# Side-chain replacements in a minibinder against DinB

Target, the damage-inducible protein DinB from Bacteroidota: MSLKQGFLIELERETENTRRIVSRLKDEHLDWRPHVKSMTAGELAAHVVELHNWVHKALGQSVFDFKKHYTPFKPTNMNEISEVLEQGYAKNVEMINSLTDEDWSSMWTLCAGDHVIAEMPKVGAMRFIIQNHLIHHRGQLSLYLRLLDIPVPGIYGPSADDLSNG

Starting design, an 81-residue minibinder: SYLDEAIAKLKSLKTLEDQLDNVIKALVTIPDDGKPLSWDEMDELIEEFIENSDLTEEEYDRVVGILRMVREHAFDFLHNQ

Structure prediction before any mutation:
Amino acid sequence: MSLKQGFLIELERETENTRRIVSRLKDEHLDWRPHVKSMTAGELAAHVVELHNWVHKALGQSVFDFKKHYTPFKPTNMNEISEVLEQGYAKNVEMINSLTDEDWSSMWTLCAGDHVIAEMPKVGAMRFIIQNHLIHHRGQLSLYLRLLDIPVPGIYGPSADDLSNG
Amino acid sequence: SYLDEAIAKLKSLKTLEDQLDNVIKALVTIPDDGKPLSWDEMDELIEEFIENSDLTEEEYDRVVGILRMVREHAFDFLHNQ
């Protein structure tokens, strides 16, 4: 299996998983937080979705500079969050299809102005900066659903709500 | 402490751009003693930046969003990599 094929399979499955979780949230949940030190549900969902979109926003170039290339995603409703997820998926597929094996091995820099945060091959950015990172936060979002008494969809296996439904 | 030095430098700067650059530098730096800022220290520095800056509402969303992303990624690479 090539890197491209593996990433396309992963992208499809992880986007579907995010869609299932995000679709459970309603506008009334967006300002809720479990603790003063935690993100709100809206902030966390937006963060998961914007990390998904770094596939097409960040991997087409050798440098992602927060001062130049990052605009915070500040949605005000769940329809906006869902729309950005779906529009981004199509662009993410196009980006992965456009990257050669040499591109995946080429160096990528995360910075803010003149200040370097991290440097790694694009394959590492795809793995650690984007996919593992969003999946971690998505796990936090599943817990938010539980705390809000919203049925939790099964991710990598059934949830208690899946089993109770049958 | 490195946090105290970063806050003192922040307070000495006059423009938003210089203040932002100073905070970003502090968030991503491993000081000479090898102890980068902790998560709570990064949070405190960002809060001090907010208190020392006359941010418009639009500037707040952009600048604080950038700083929170920088903190998240810098912490990961300085402490967990």

The target site combines helical residues, including His47, Trp54, Phe66, Lys67, Ile129, His133 and His137, with strand residues between Leu110 and Met120 and loop residues such as Tyr70, Pro72 and Lys74. The binder approaches it with helices 2 and 4.

All structures and binding outcomes described here come from computation, with no experimental measurement behind them. Each variant is compared with its parent, the best design up to that point, and every replacement is made in the binder.

## Helix 3 and the Ile117 edge

E47D, in helix 3, leaves predicted binding essentially unchanged. Neither the binder's Glu47 nor the shorter aspartate holds a lasting contact with the target, so a replacement that preserves the charge has little to disturb. The parent is retained.

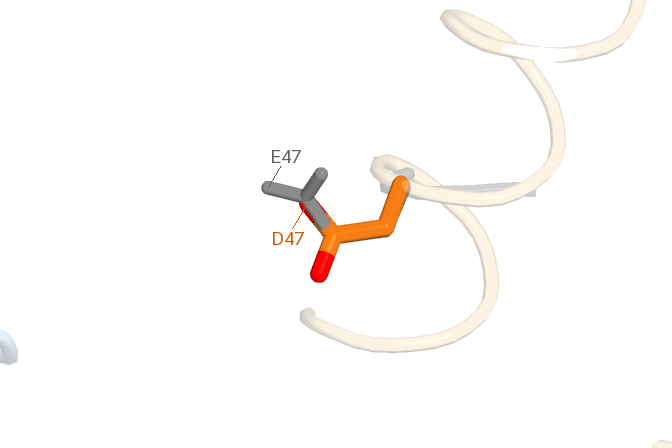
E47D, with no target residue near enough to draw; close-ups show the old side chain in gray, the new one in orange and target residues in blue. Each close-up shows one of several predicted models, with close polar atoms joined by dashes; some don't hold up in repeat predictions, and the text doesn't count them.

A74V, in helix 4, gives a predicted gain and becomes the parent. Alanine and valine both only graze the target's Ile117. Elsewhere, binder Val28 meets target His115, while packing is lost between Asp21 and His115, Val70 and Phe66, and His73 and Ile129 (binder residue first in each pair). Extra nonpolar bulk may suit this edge, but the contacts do not clearly explain the gain.

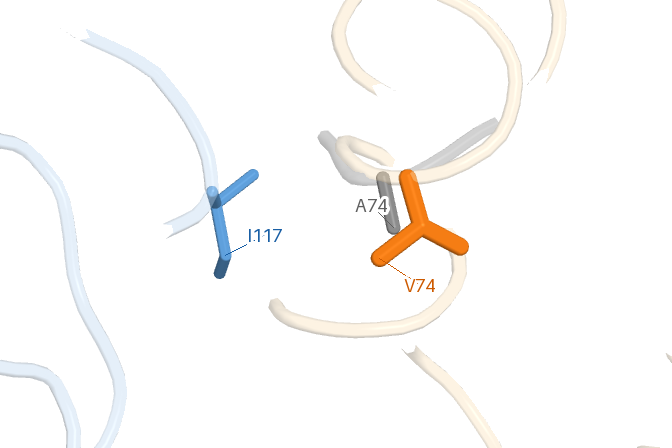
A74V beside target Ile117.

## Around Lys67 and the target strands

R62W, in helix 4, is disfavored by the calculation. In this parent, Arg62 lies loosely against the target's Lys67 and Pro72, and tryptophan adds only a glancing approach to Tyr70. Binder His73 also parts from target Trp54. The rigid ring finds no snug site, and it may be a poor substitute for a flexible arginine that reaches the Lys67 backbone in the starting design.

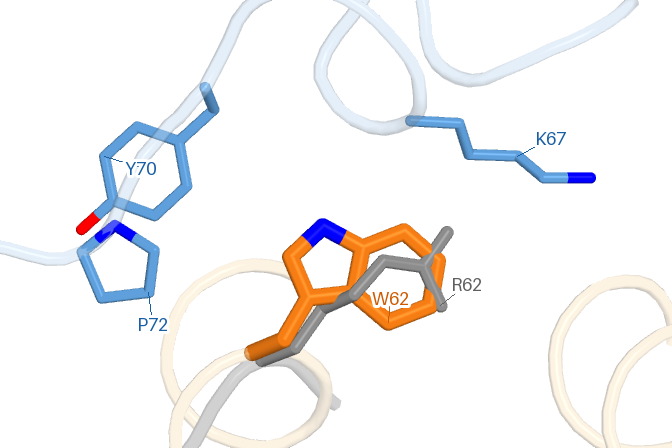
R62W with target Lys67, Tyr70 and Pro72.

With E17D, in helix 2, predicted affinity decreases. Glu17 forms a salt bridge with the target's Lys67, whereas aspartate makes no stable contact. The charge is the same, so the missing methylene probably leaves the carboxylate out of reach. A hydrogen bond from binder Arg62 to the Lys67 backbone reappears without making up the difference.

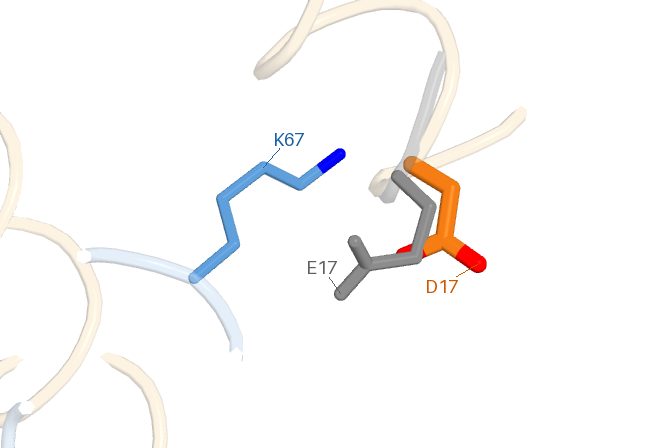
E17D and target Lys67.

L78F, near the end of helix 4, comes out behind in the prediction. Leu78 brushes the target's Val116 and Ile117, and phenylalanine loses even that. Although binder Val70 and His73 recover their packing with target Phe66 and Ile129, respectively, the ring itself appears to contribute nothing to the interface.

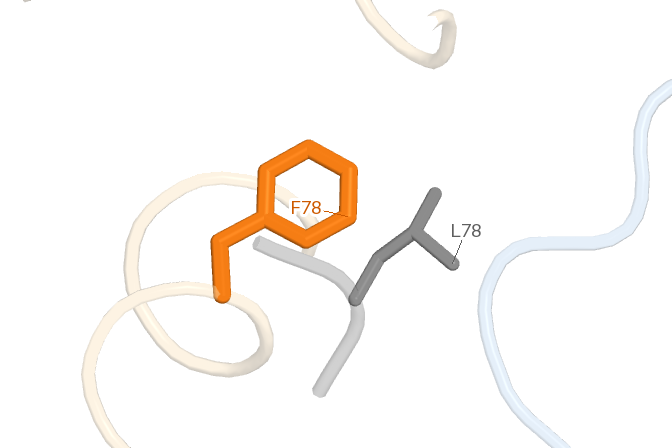
L78F, with the old binder laid onto the new pose and no target residue near enough to draw.

I24M, in helix 2, is predicted to weaken binding. Ile24 rests against the target's Lys67, Ala112 and His115. Methionine keeps the first two but gives up His115, and binder His73 loses target Trp54. A compact, branched side chain plausibly fills this space better than a flexible, linear one.

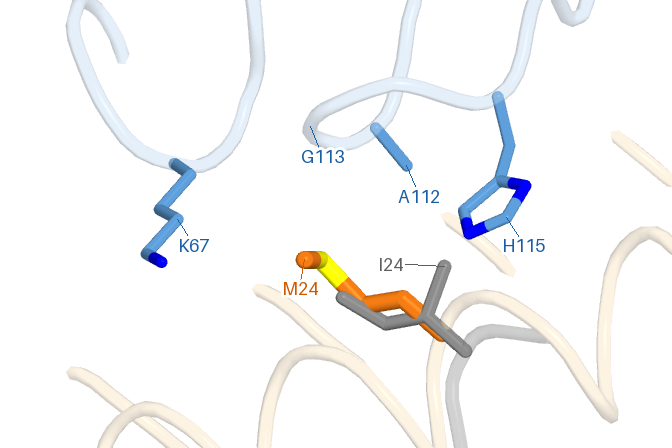
I24M among target Lys67, Ala112, Gly113 and His115.

## The histidine cluster and the aromatic patch

G65R with E72N, both in helix 4, produces a large predicted loss. Arg65 settles against the target's Pro72, which glycine hardly reaches. However, the binder's Glu72 hydrogen-bonds to target His47, His133 and His137, and the shorter, neutral asparagine sustains none of these bonds. Losing that network is the likeliest cause, though the replacements are not tested separately.

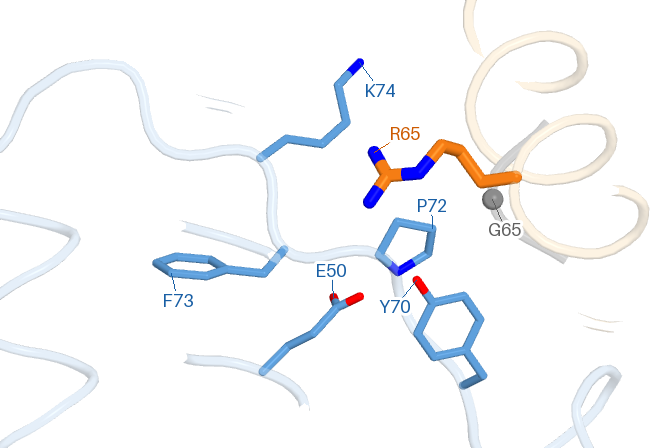
G65R with target Glu50, Tyr70, Pro72, Phe73 and Lys74.

V70L with H73E, also in helix 4, falls far behind the parent in the prediction. Leu70 sits more firmly against the target's Phe66 and Ala112 than valine does. Glu73 abandons the packing of His73 with target Trp54, Phe66 and Leu110, and instead hydrogen-bonds to His47 and His133, which binder Glu72 ceases to do. The adjacent carboxylates may compete for the same histidines while leaving a nonpolar surface uncovered, but Leu70 could share responsibility.

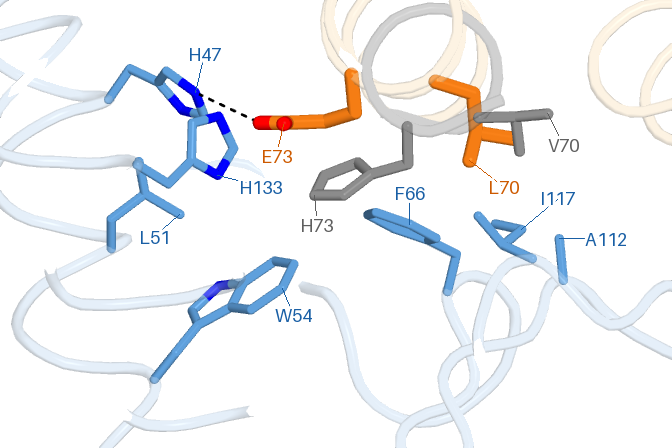
H73E and V70L with target His47, Trp54, Phe66, Ala112 and His133.

The calculation strongly disfavors I24Q with V70W. Tryptophan spreads across the target's Phe66, Cys111, Ala112, His115 and Ile117, while Gln24 retains only a faint version of the isoleucine contacts. The binder also loses the Glu17 salt bridge and the packing of Val28 and Ile66. The large ring may crowd its neighbors, and the polar glutamine may fit poorly. Wider contact at one position does not ensure a better interface.

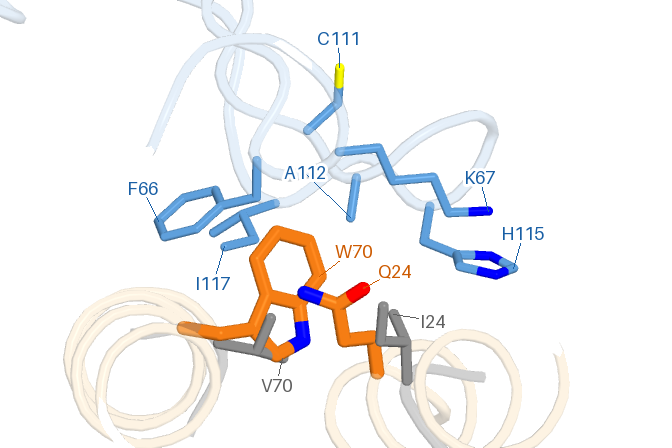
V70W and I24Q with target Phe66, Lys67, Cys111, Ala112, His115 and Ile117.

Predicted affinity drops sharply for E17Q with M69Y. In helix 4, Tyr69 preserves the contacts of Met69 with the target's His47, Trp54, Phe66 and Tyr70, reaches Leu51, and hydrogen-bonds to His47 and Glu50. Neutral Gln17, however, loses the salt bridge to target Lys67. That echoes E17D and probably explains part of the drop, leaving the effect of the tyrosine unresolved.

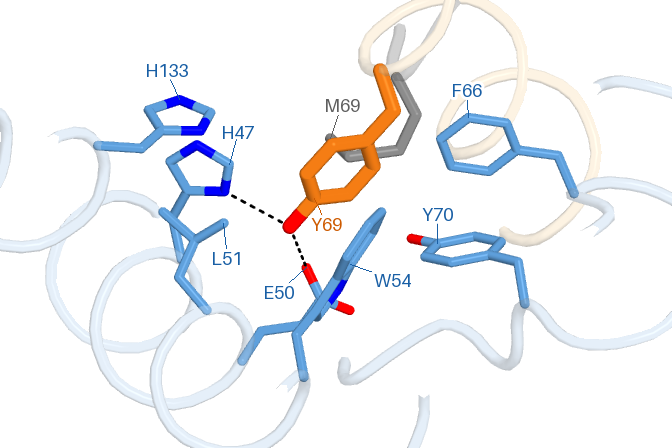
M69Y with target His47, Glu50, Leu51, Trp54, Phe66 and Tyr70.

## The Lys74 loop and the Ile129 surface

D61Y with F77W, toward opposite ends of helix 4, gives a predicted loss. Tyr61 stays against the target's Lys74 but exchanges the aspartate's salt bridge for a hydrogen bond. Trp77 keeps target Ala118, Met120 and Ile129 while trading Ile117 for Phe128, and binder His73 loses Trp54. Either larger ring could be responsible.

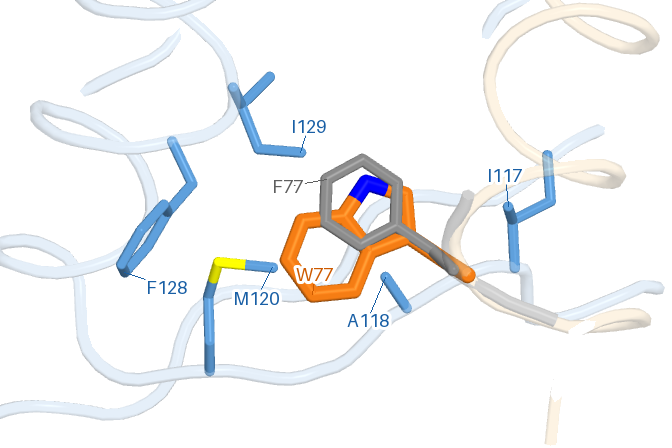
F77W with target Ile117, Ala118, Met120, Phe128 and Ile129.

D61N alone makes no appreciable difference to predicted binding, and the parent stays. Asparagine gives up the salt bridge with the target's Lys74 and merely skims Lys74 and Pro72. This ion pair therefore seems dispensable, unlike the one to Lys67, and its removal is unlikely to account for the preceding loss by itself.

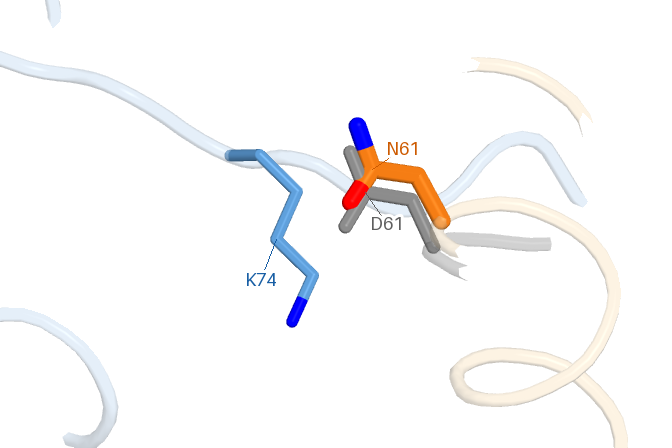
D61N beside target Lys74.

H73Y with L78K, both in helix 4, is favored by the calculation and becomes the parent. Tyr73 keeps the histidine's contacts with the target's Trp54, Phe66, Leu110 and His133, and adds both packing and a backbone hydrogen bond at Ile129. Lys78 hydrogen-bonds to the backbone of target Val116, where leucine makes only light contact. Each new side chain appears to combine suitable reach with a polar tip, but their separate contributions are unknown.

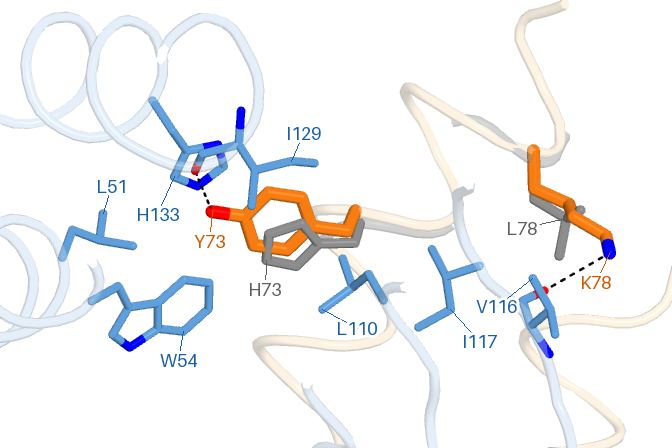
H73Y and L78K with target Trp54, Leu110, Val116, Ile129 and His133.

## Helices 2 and 4 around Phe66

V28P with I66N is predicted to weaken binding greatly. In the parent, Val28 lies against the target's His115 and Ile66 against its Phe66. The variant cannot be placed reliably on the target, so its contacts are unknown. Proline may distort helix 2, and asparagine puts a polar amide where helix 4 meets an aromatic ring. Either could unsettle the complex.

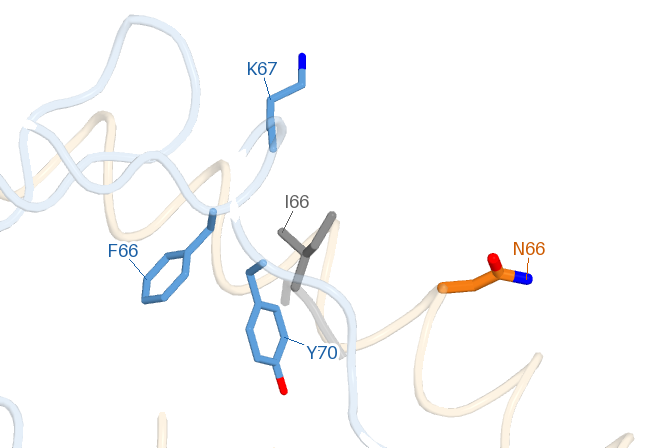
I66N with target Phe66, Lys67 and Tyr70, the variant laid onto the earlier design's pose.

N22H with L27F, both in helix 2, comes out ahead in the prediction and is carried forward. Neither position keeps a consistent contact with the target, before or after. Elsewhere, binder Asp40 gains a salt bridge to target Lys37, Arg62 hydrogen-bonds to the Lys67 backbone, and Glu72 fits against His47. An indirect effect through the binder's own packing is possible, but the contacts do not establish it.

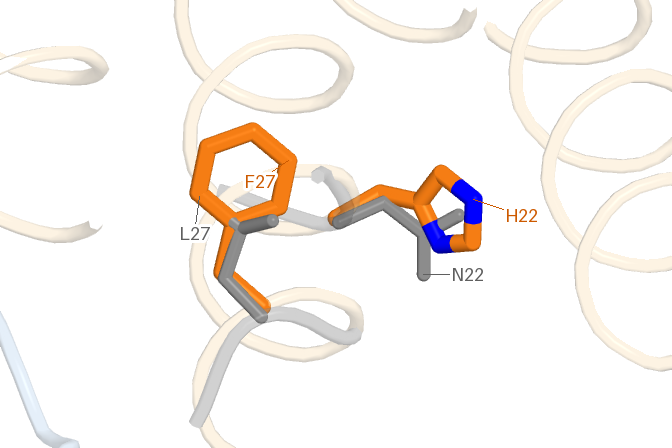
N22H and L27F, with no target residue near enough to draw.

D61Q with V70R, in helix 4, brings a large predicted loss, and the modelled placement is too uncertain to assign contacts. In the parent, Asp61 lies against the target's Lys74, and Val70 against Phe66 and Ile117. Because position 61 tolerates asparagine, suspicion falls mainly on the long, charged arginine in a nonpolar site, although no variant isolates it.

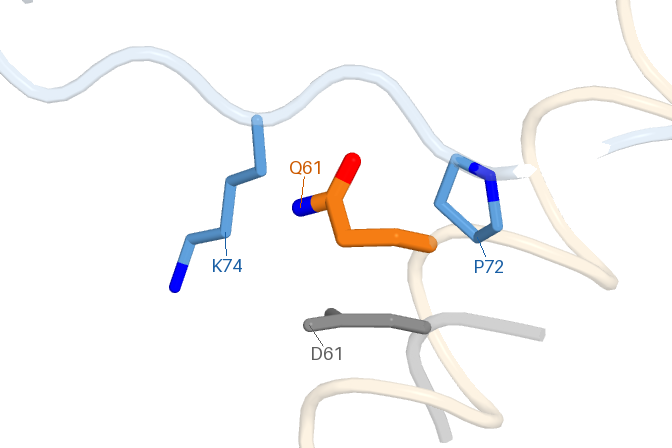
D61Q with target Pro72 and Lys74.

## The resulting complex

The best design carries N22H, L27F, H73Y, A74V and L78K. Its interface is modelled with confidence, and its predicted binding is far better than that of the starting design.

Final sequence: SYLDEAIAKLKSLKTLEDQLDHVIKAFVTIPDDGKPLSWDEMDELIEEFIENSDLTEEEYDRVVGILRMVREYVFDFKHNQ

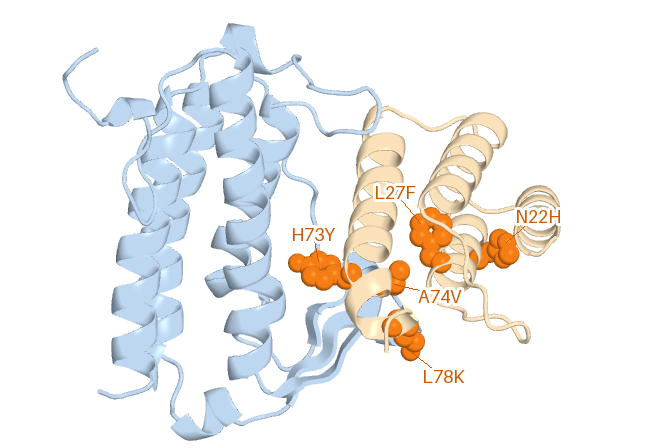
The whole final complex, with the target in pale blue, the binder in pale orange and side chains that differ from the start as orange spheres.

## What the target asks of a binder

The predictions favor a binder whose helix 4 carries most of the interface. Glutamate at 72 engages the target's His47, His133 and His137. Around it, binder Ile66, Met69, Val70, Tyr73 and Phe77 cover the largely nonpolar surface running from Trp54 and Phe66 to Ile117, Met120 and Ile129. Valine is preferred to alanine at 74, and tyrosine at 73 and lysine at 78 are favored as a pair, both reaching the target backbone.

On helix 2, the calculations favor a full-length acidic side chain at 17 for the target's Lys67, and branched nonpolar residues at 24 and 28 beside His115. His22 and Phe27 help together without touching the target. Arginine is preferred to tryptophan at 62, while positions 47 and 61 tolerate conservative replacements.

The predictions argue against shortening or neutralizing Glu17, methionine at 24, and phenylalanine at 78. Evidence from paired replacements also cautions against removing the carboxylate at 72, adding another at 73, enlarging Val70, placing proline in helix 2, or putting polar side chains at 24 or 66.